The target is R.RsaI endonuclease.

Target sequence: MTTDKSKQDVLSWNVKRIATALKITPEEVRQYFTDGRRVSFVLERRLASEVLLGKITGDEGAGYDIVDKDGHKWEVRSITKDGIYFSPSYMVGSGRKFNEEGFLKKLKEVEGYIAADVESFPDVPFWMVPSMQVLRWWKSGKLGTITKVSRKTALKLLNP

Starting binder sequence: SIEEKMERARVDLAREYLDVLRRIEEGEGGPDQEALRERAREIEAVKAQLGDEFEDVLRRVMQ

Modelled complex:
Amino acid sequence: MTTDKSKQDVLSWNVKRIATALKITPEEVRQYFTDGRRVSFVLERRLASEVLLGKITGDEGAGYDIVDKDGHKWEVRSITKDGIYFSPSYMVGSGRKFNEEGFLKKLKEVEGYIAADVESFPDVPFWMVPSMQVLRWWKSGKLGTITKVSRKTALKLLNP
Amino acid sequence: SIEEKMERARVDLAREYLDVLRRIEEGEGGPDQEALRERAREIEAVKAQLGDEFEDVLRRVMQ
């Protein structure tokens, strides 16, 4: 199960307790975490420390986001309203281009991808997707031509 | 902006947390000790949910 299939769990924020501790309103907490990429940033750190018992890489150019307690490497990707990319971060975004050779090289380097549905904040489900599963999706045409899939498609792939 | 408010709130929380911990350790007194411990527990309960950004703020304030 562990190496061939995605594992699902949930990371949660207690918005009310956070608001009480910071002496701000729950609405302000929600706004902070949901505006821009703040929830994704904190999620990555919590995955490293709480789930993988490892650490964030110190360099965005390192080619992977987390090293787990066993030394295995992981990429973290957020599922947003615009979907998700299963490719290296330098290939994602406006004006950037997909490169299949680089994508396949990354799959050999990392243990897998962690996909997290940040649209479900404050209870964010995440899936640890082995590199072999990402490769199977790619070869069967389920990731389109640039590894980008819609949120609806991503959730279907992650919950077969 | 909400970003500025949150940064100020995190800095204020970090300063308070360190002050609370120091006052607890120093045995500062009397009827305030239980309130100090309760506040420390409240901050501890959410610390992880604030991520390493809060840990970074703590390090900055200690320097």
């Amino acid at each position: 199960m562990t190496t061939d299939k995605s594992k699902q769990d949930v990371l949660s924020w207690n918005v009310k307790r956070i608001a009480t501790a910071l002496k701000i309103t729950p609405e302000e907490v929600r706004q902070y975490f949901t505006d821009g990429r703040r929830v994704s940033f904190v999620l990555e750190r919590r995955l490293a420390s709480e789930v993988l018992l490892g650490k964030i890489t110190g360099d965005e150019g390192a080619g992977y986001d987390i090293v787990d307690k066993d030394g295995h490497k992981w990429e973290v990707r957020s599922i947003t309203k615009d979907g998700i990319y299963f490719s290296p971060s330098y290939m994602v975004g406006s004006g950037r281009k997909f490169n299949e050779e680089g994508f396949l090289k990354k799959l050999k380097e990392v243990e897998g991808y962690i996909a997290a549905d940040v649209e479900s904040f404050p209870d964010v489900p995440f899936w640890m997707v082995p590199s072999m599963q990402v490769l199977r999706w790619w070869k069967s045409g389920k990731l389109g031509t640039i590894t980008k899939v819609s949120r609806k498609t991503a959730l279907k792939l992650l919950n077969p | 902006s909400i970003e500025e408010k949150m940064e100020r709130a995190r800095v204020d929380l970090a300063r308070e947390y360190l002050d609370v911990l120091r006052r607890i350790e120093e045995g500062e007194g009397g009827p305030d000790q239980e309130a100090l411990r309760e506040r420390a527990r409240e901050i501890e309960a959410v610390k992880a949910q604030l991520g390493d950004e809060f840990e970074d703020v703590l390090r900055r304030v200690m320097q």

The structures and outcomes described here all come from a computational model, so they are plausible predictions that no experiment has checked.

The first design swaps A9N in the binder's first helix and A48L in its second, and predicted affinity falls sharply. A9 rests against the target's L22, a contact the polar asparagine does not keep, while L48 gives up alanine's marginal contact with the target's R46 and E50. The binder's I2 and M6 also lose some packing, so a disturbed first helix may be the cause. The starting binder remains the current lead.

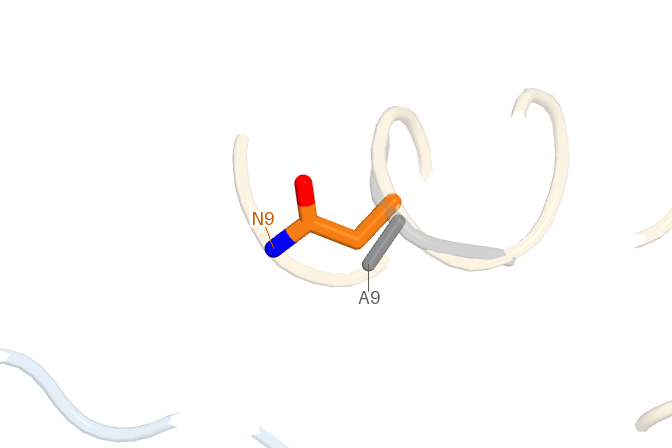
A9N, with the old binder laid onto the new pose and no target residue near enough to draw; close-ups show old side chains in gray, new ones in orange and target residues in blue. Dashes in these pictures mark polar contacts in a single prediction; some don't hold up in repeat predictions, and the text doesn't count them.

Combining I2K with L50Y is predicted to be very harmful. In the current lead, the binder's I2 lies against the target's E28, Q31 and Y32, and L50, in the loop after the second helix, grazes the target's I18, L22 and V42. The model cannot place the variant reliably, so its contacts are unknown. Both swaps put polar groups where plain hydrocarbon sits, and either could be responsible.

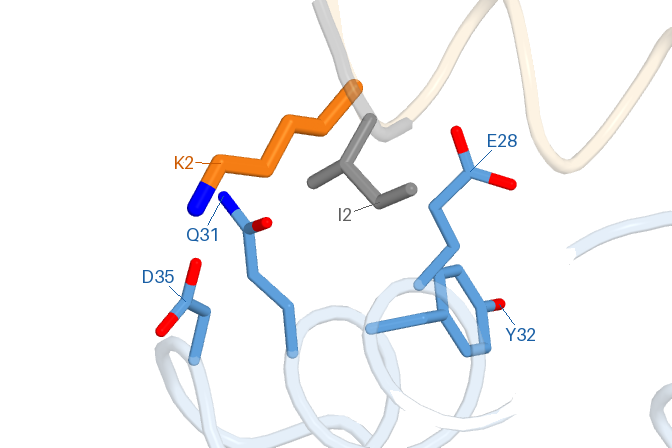
I2K laid onto the earlier design's pose, with the target's E28, Q31, Y32 and D35.

E16L with E42D brings a large predicted loss. The binder's E16, in the first helix, forms a salt bridge with the target's K23, and E42, in the second, leans on the target's A21. Leucine cannot make that bridge, and aspartate has less reach and favors helices less than glutamate. These are only possible causes, since this variant also has no dependable placement.

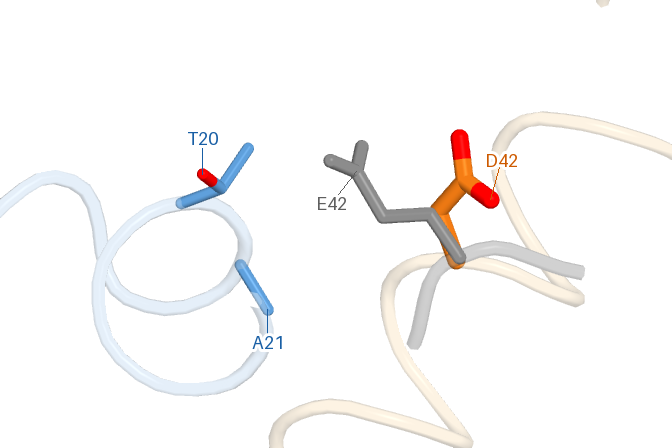
E42D laid onto the earlier design's pose, with the target's T20 and A21.

With A9I and L50K, predicted affinity drops steeply, and the binding mode is again uncertain. Isoleucine may be too bulky for the spot where the binder's A9 meets the target's L22. Lysine at binder position 50 would bring a charge toward the target's nonpolar I18, L22 and V42, where it could be costly to bury.

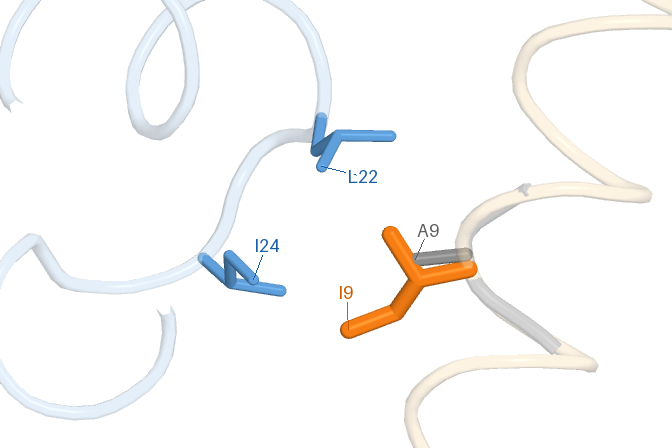
A9I laid onto the earlier design's pose, with the target's L22 and I24.

The pair A48S and E53D is predicted to be harmless, though no improvement. The binder's S48 skims the target's R46 and E50 just as alanine does. E53, in the third helix, hydrogen-bonds to the target's Y32, pairs with its R38 and touches its F41, and the shorter aspartate holds none of these. They therefore seem dispensable in this setting. The current lead is unchanged.

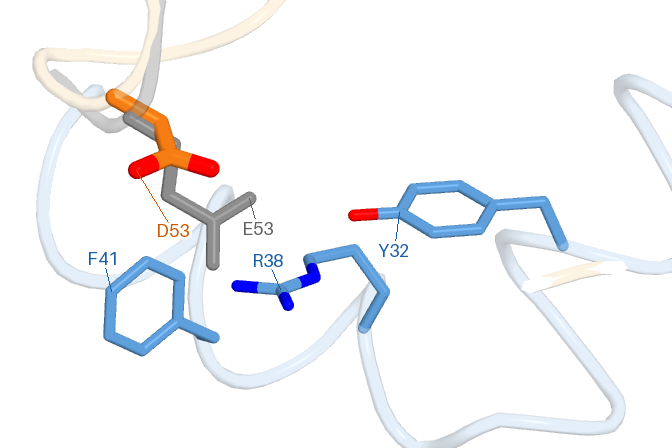
E53D with the target's Y32, R38 and F41.

Swapping R39K and K47A, both in the second helix, gives a predicted gain. The binder's R39 hydrogen-bonds to the backbone of the target's A21 but sits near the like charge of its K23. K39 makes no lasting target contact, and neither residue at 47 does. Elsewhere, the binder's E42 gains packing and a salt bridge with the target's R17, and Q49 gains a hydrogen bond to the backbone of the target's S12, while the binder's E16 loses its bridge to K23. Relieved repulsion and a better-seated helix could explain the gain. This design becomes the current lead.

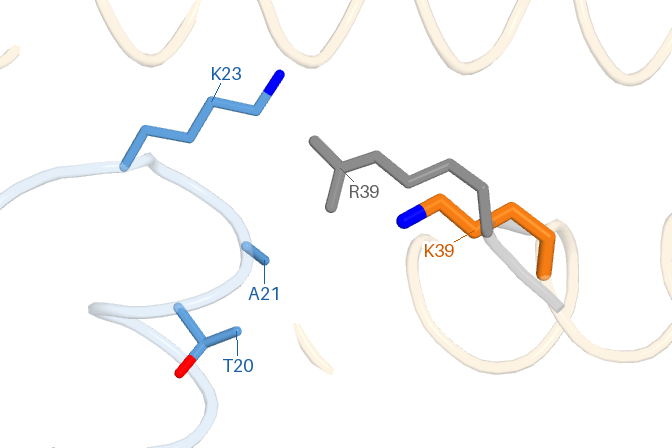
R39K with the target's T20, A21 and K23.

K5E together with L50S is predicted to be severely harmful, and the model finds no convincing way to dock the result. The binder's K5 lies along the target's I24 and E28 and forms a salt bridge with the latter, so glutamate would turn attraction into repulsion. The binder's L50 now meets the target's F33, a nonpolar contact that a small, polar serine is unlikely to replace.

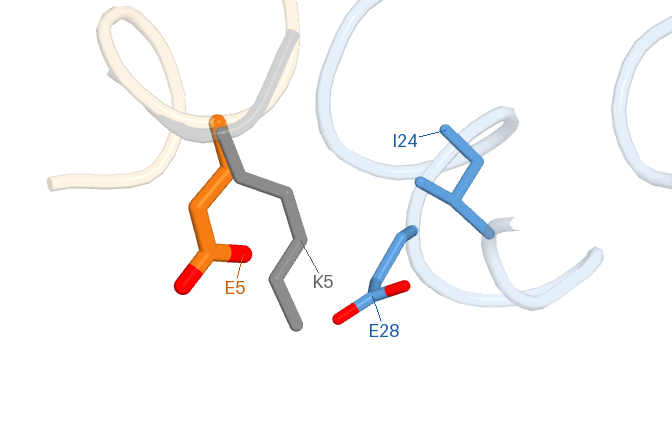
K5E laid onto the earlier design's pose, with the target's I24 and E28.

Predicted affinity rises with R10K and A45F. In the first helix, the binder's K10 keeps the hydrogen bond that arginine makes to the target's Y32. In the second, A45 hardly reaches the target's R17, whereas F45 settles against both R17 and N14, and the binder's E42 and V46 give up their packing with R17. An aromatic ring is a good partner for arginine's flat, charged end, making F45 the likelier contributor, although it is not tested alone. Both swaps enter the current lead.

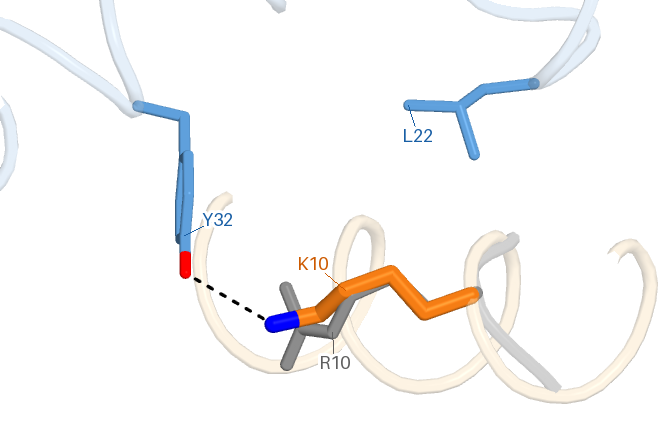
R10K with the target's L22 and Y32.

A predicted loss follows from E42V and E53Q. The binder's V42 cannot continue glutamate's salt bridge with the target's R17, and Q53 drops the hydrogen bond to the target's Y32. Since E53D shed that bond earlier without apparent cost, suspicion falls more on position 42, though removing acids near the target's arginines could matter at both sites.

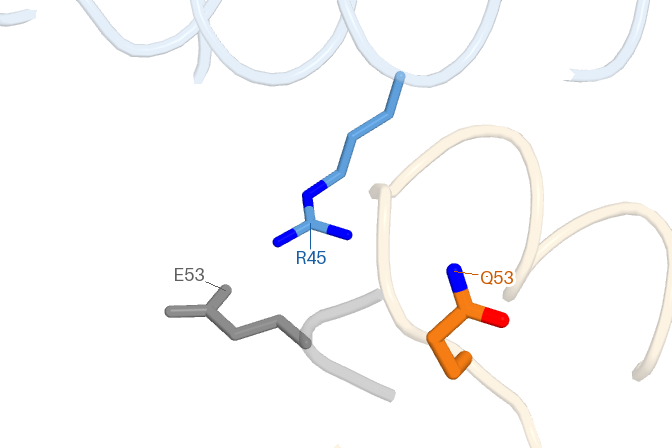
E53Q with the target's R45, the old binder laid onto the new pose.

E3S and G51P leave predicted affinity essentially level. Near the start of the first helix, the binder's E3 forms a salt bridge with the target's R38, and serine substitutes a hydrogen bond to the same residue. In the loop, proline makes firmer contact with the target's V42 than glycine does. The swaps may each be neutral or may cancel, and neither is kept.

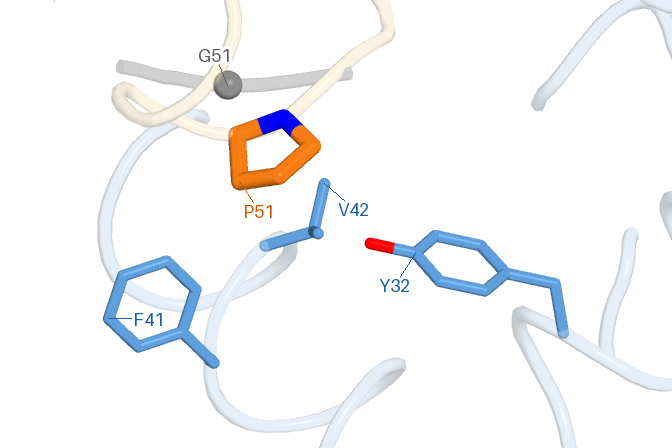
G51P with the target's Y32, F41 and V42.

M6F with L50F is predicted to be harmless, without offering a gain. The binder's F6 retains methionine's contacts with the target's L22, I24 and Y32 and adds V29. F50 stays on the target's F33 and trades L22 for I18. This nonpolar surface appears to accept larger rings, but the binder's Q49 and E53 lose hydrogen bonds to the target's S12 and Y32, respectively, which may offset any benefit. The current lead stands.

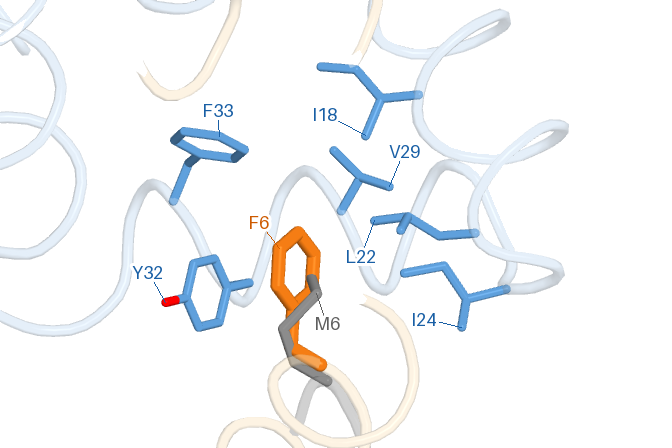
M6F with the target's I18, L22, I24, V29, Y32 and F33.

The adjacent loop swaps G51L and D52G are predicted to be helpful. The binder's G51 only brushes the target's V42, while L51 lies against its R45 and R46, whose long side chains offer hydrocarbon as well as charge. G52 surrenders aspartate's packing and salt bridge with the target's R45, but its flexibility may let the loop settle. Consistent with that, the binder's L50 gains contact with the target's I18, and E53 with the target's Y32 and V42, although the binder's K10 loses its hydrogen bond to Y32. The pair is carried forward as the current lead.

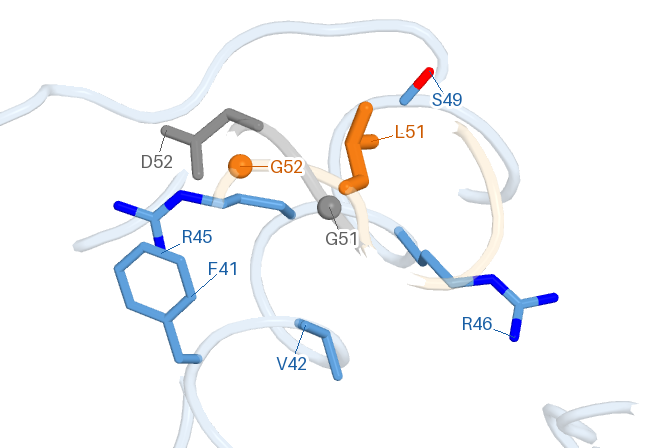
G51L and D52G with the target's F41, V42, R45, R46 and S49.

E16G and Q49G produce a heavy predicted loss. The binder's Q49, at the end of the second helix, hydrogen-bonds to the backbone of the target's S12 and N14 and nestles against its W13 and I18. Glycine keeps only the bond from its own backbone to W13, and the binder's L50 slips off I18. The binder's E16 has little contact with the target's K23 left to lose, but glycine at either position could weaken a helix.

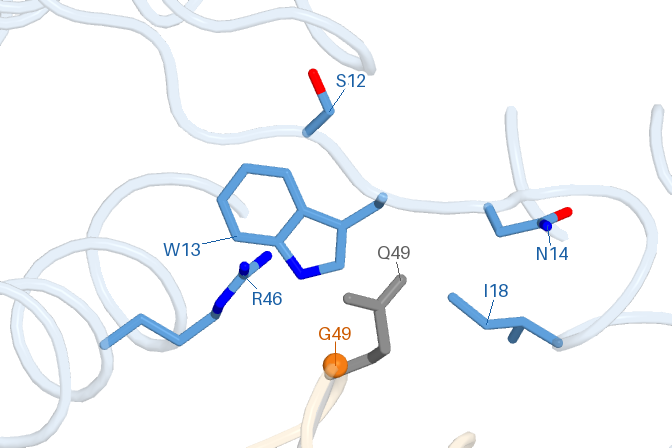
Q49G with the target's S12, W13, N14, I18 and R46.

Predicted affinity falls with Q49K and G52P. The binder's K49 leaves the glutamine's site altogether and only grazes the target's V42, R46 and E50. P52 improves on glycine's faint contacts by pressing against the target's F41 and V42, but the binder's F45, L50 and L51 lose their contacts with the target's N14, F33 and R45, respectively. Both the missing amide and a stiffer loop may play a part.

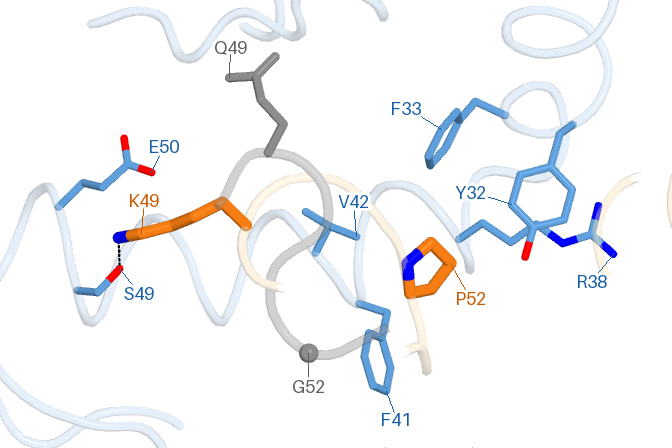
Q49K and G52P with the target's Y32, F33, R38, F41, V42, S49 and E50.

The design carrying K10E and F45V is predicted to be very harmful. The binder's V45 still touches the target's R17 but, unlike the ring, does not reach N14, and valine is less suited to a helix. Binder position 10 goes from slight contact with the target's L22 and Y32 to slight contact with L22 alone, so any cost of its reversed charge is not evident in the contacts. The binder's L51 and E53 also lose some packing. The result fits a useful role for F45 without isolating it.

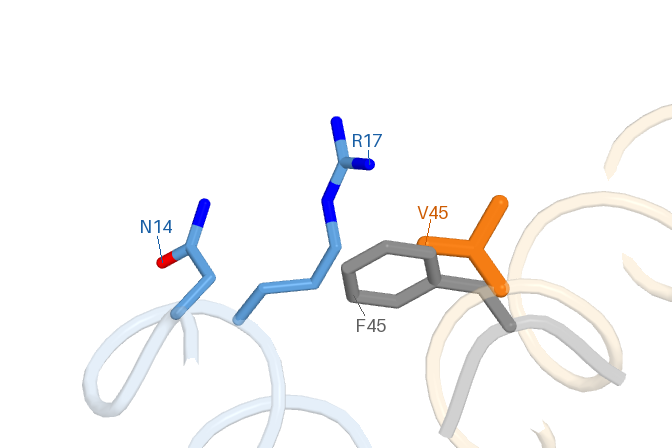
F45V with the target's N14 and R17.

K5S and E16Q, both in the first helix, lower predicted affinity markedly. Serine loses the lysine's packing with the target's I24 and E28 and its salt bridge to E28, and the binder's I2 comes away from the target's Q31. The binder's Q16 skims the target's K23 much as glutamate does. The contacts point to K5, but every design that replaces E16 also fares badly, so its charge may matter too.

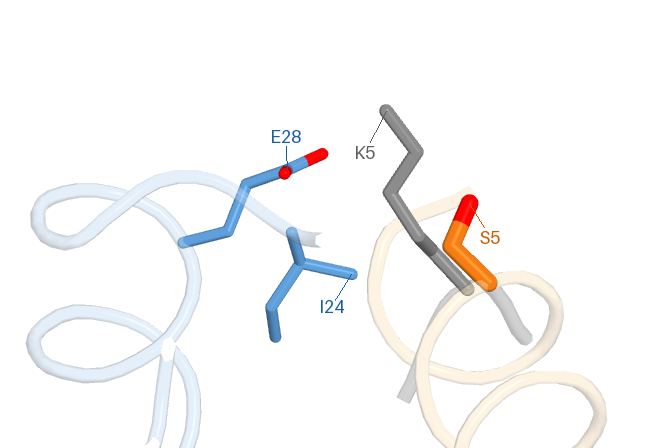
K5S with the target's I24 and E28.

Pairing Q49G with G52F gives a large predicted loss. The binder's G49 again retains only its backbone bond to the target's W13. F52 finds the target's V42, R45 and R46, but the binder's L51 loses those same arginines, and F45 parts from the target's N14. The new ring seems to displace an existing contact while doing nothing to replace the glutamine.

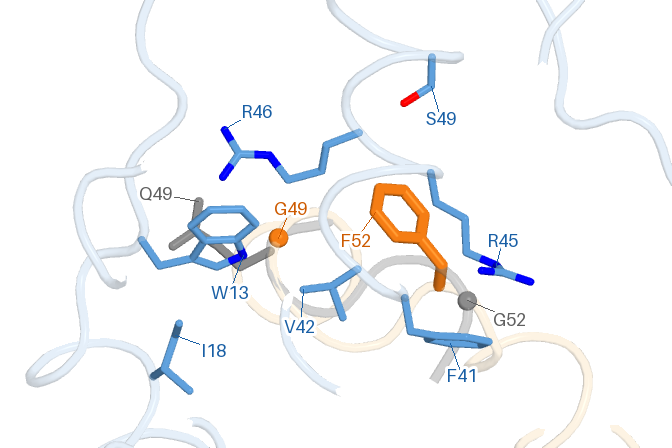
Q49G and G52F with the target's W13, I18, F41, V42, R45, R46 and S49.

With Q49M and G52D, predicted affinity falls a long way. Methionine fills much of the glutamine's space, touching the target's W13, N14 and I18 and keeping the backbone bond to W13, but it lacks the amide that bonds to the target's S12 and N14. The binder's D52 restores the original salt bridge with the target's R45, while L50 loses the target's I18 and E3 cedes the target's R38 to the binder's E53. Shape alone appears insufficient at 49, though undoing the loop glycine may also cost something.

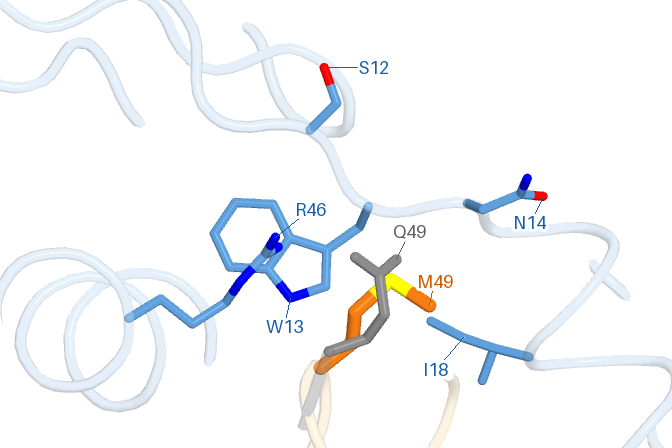
Q49M with the target's S12, W13, N14, I18 and R46.

Q49V with L51D is predicted to be strongly harmful. The binder's V49 contacts the target's W13, I18 and F33 but makes none of the glutamine's hydrogen bonds, and the neighboring L50 is separated from I18 and F33. The binder's D51 forms a salt bridge with the target's R45 and gives up leucine's contact with R46. The new charge pair evidently does not make up for what is lost.

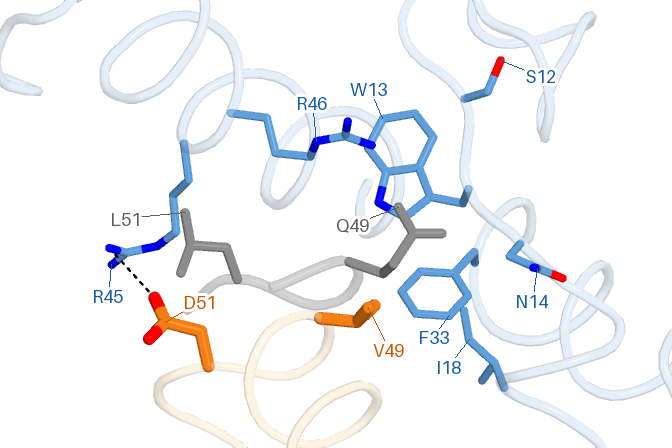
Q49V and L51D with the target's S12, W13, N14, I18, F33, R45 and R46.

The best design overall is thus the current lead, carrying R10K, R39K, A45F, K47A, G51L and D52G. It shows a large predicted gain over the starting binder, and the model is confident in its interface.

Final binder sequence: SIEEKMERAKVDLAREYLDVLRRIEEGEGGPDQEALREKAREIEFVAAQLLGEFEDVLRRVMQ

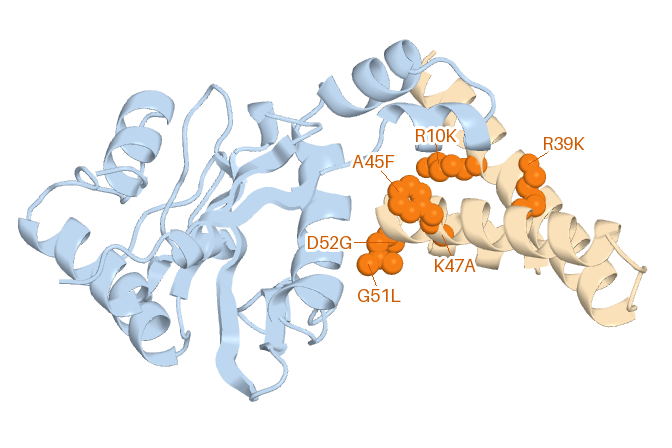
The whole final complex, with the target in pale blue, the binder in pale orange and the side chains that differ from the start as orange spheres.

The predictions favor a binder that covers the target's I18, A21, L22, I24, Y32 and F33 with nonpolar side chains, here I2, M6, A9, L13, V46 and L50. Phenylalanine appears tolerated at binder positions 6 and 50, whereas designs with a larger residue at 9 or a polar one at 2 or 50 all fare poorly. Around this patch, the model prefers a long, positive side chain at 5 for the target's E28, glutamate at 42 and an aromatic ring at 45 for the target's R17, and leucine followed by glycine at 51 and 52 beside the target's R45 and R46. The most consistent preference is for glutamine at 49, whose amide bonds to the target's backbone at S12 and N14. Every design replacing it brings a predicted loss.

Because the swaps come in pairs, these preferences remain inferences. Binder positions 3, 48 and 53 seem to allow some variation, while E16 is safer kept despite its slight contact. The predictions argue against placing like charges near the target's K23 or E28, crowding the binder's loop, or trading the glutamine's hydrogen bonds for extra packing or a salt bridge to the target's R45.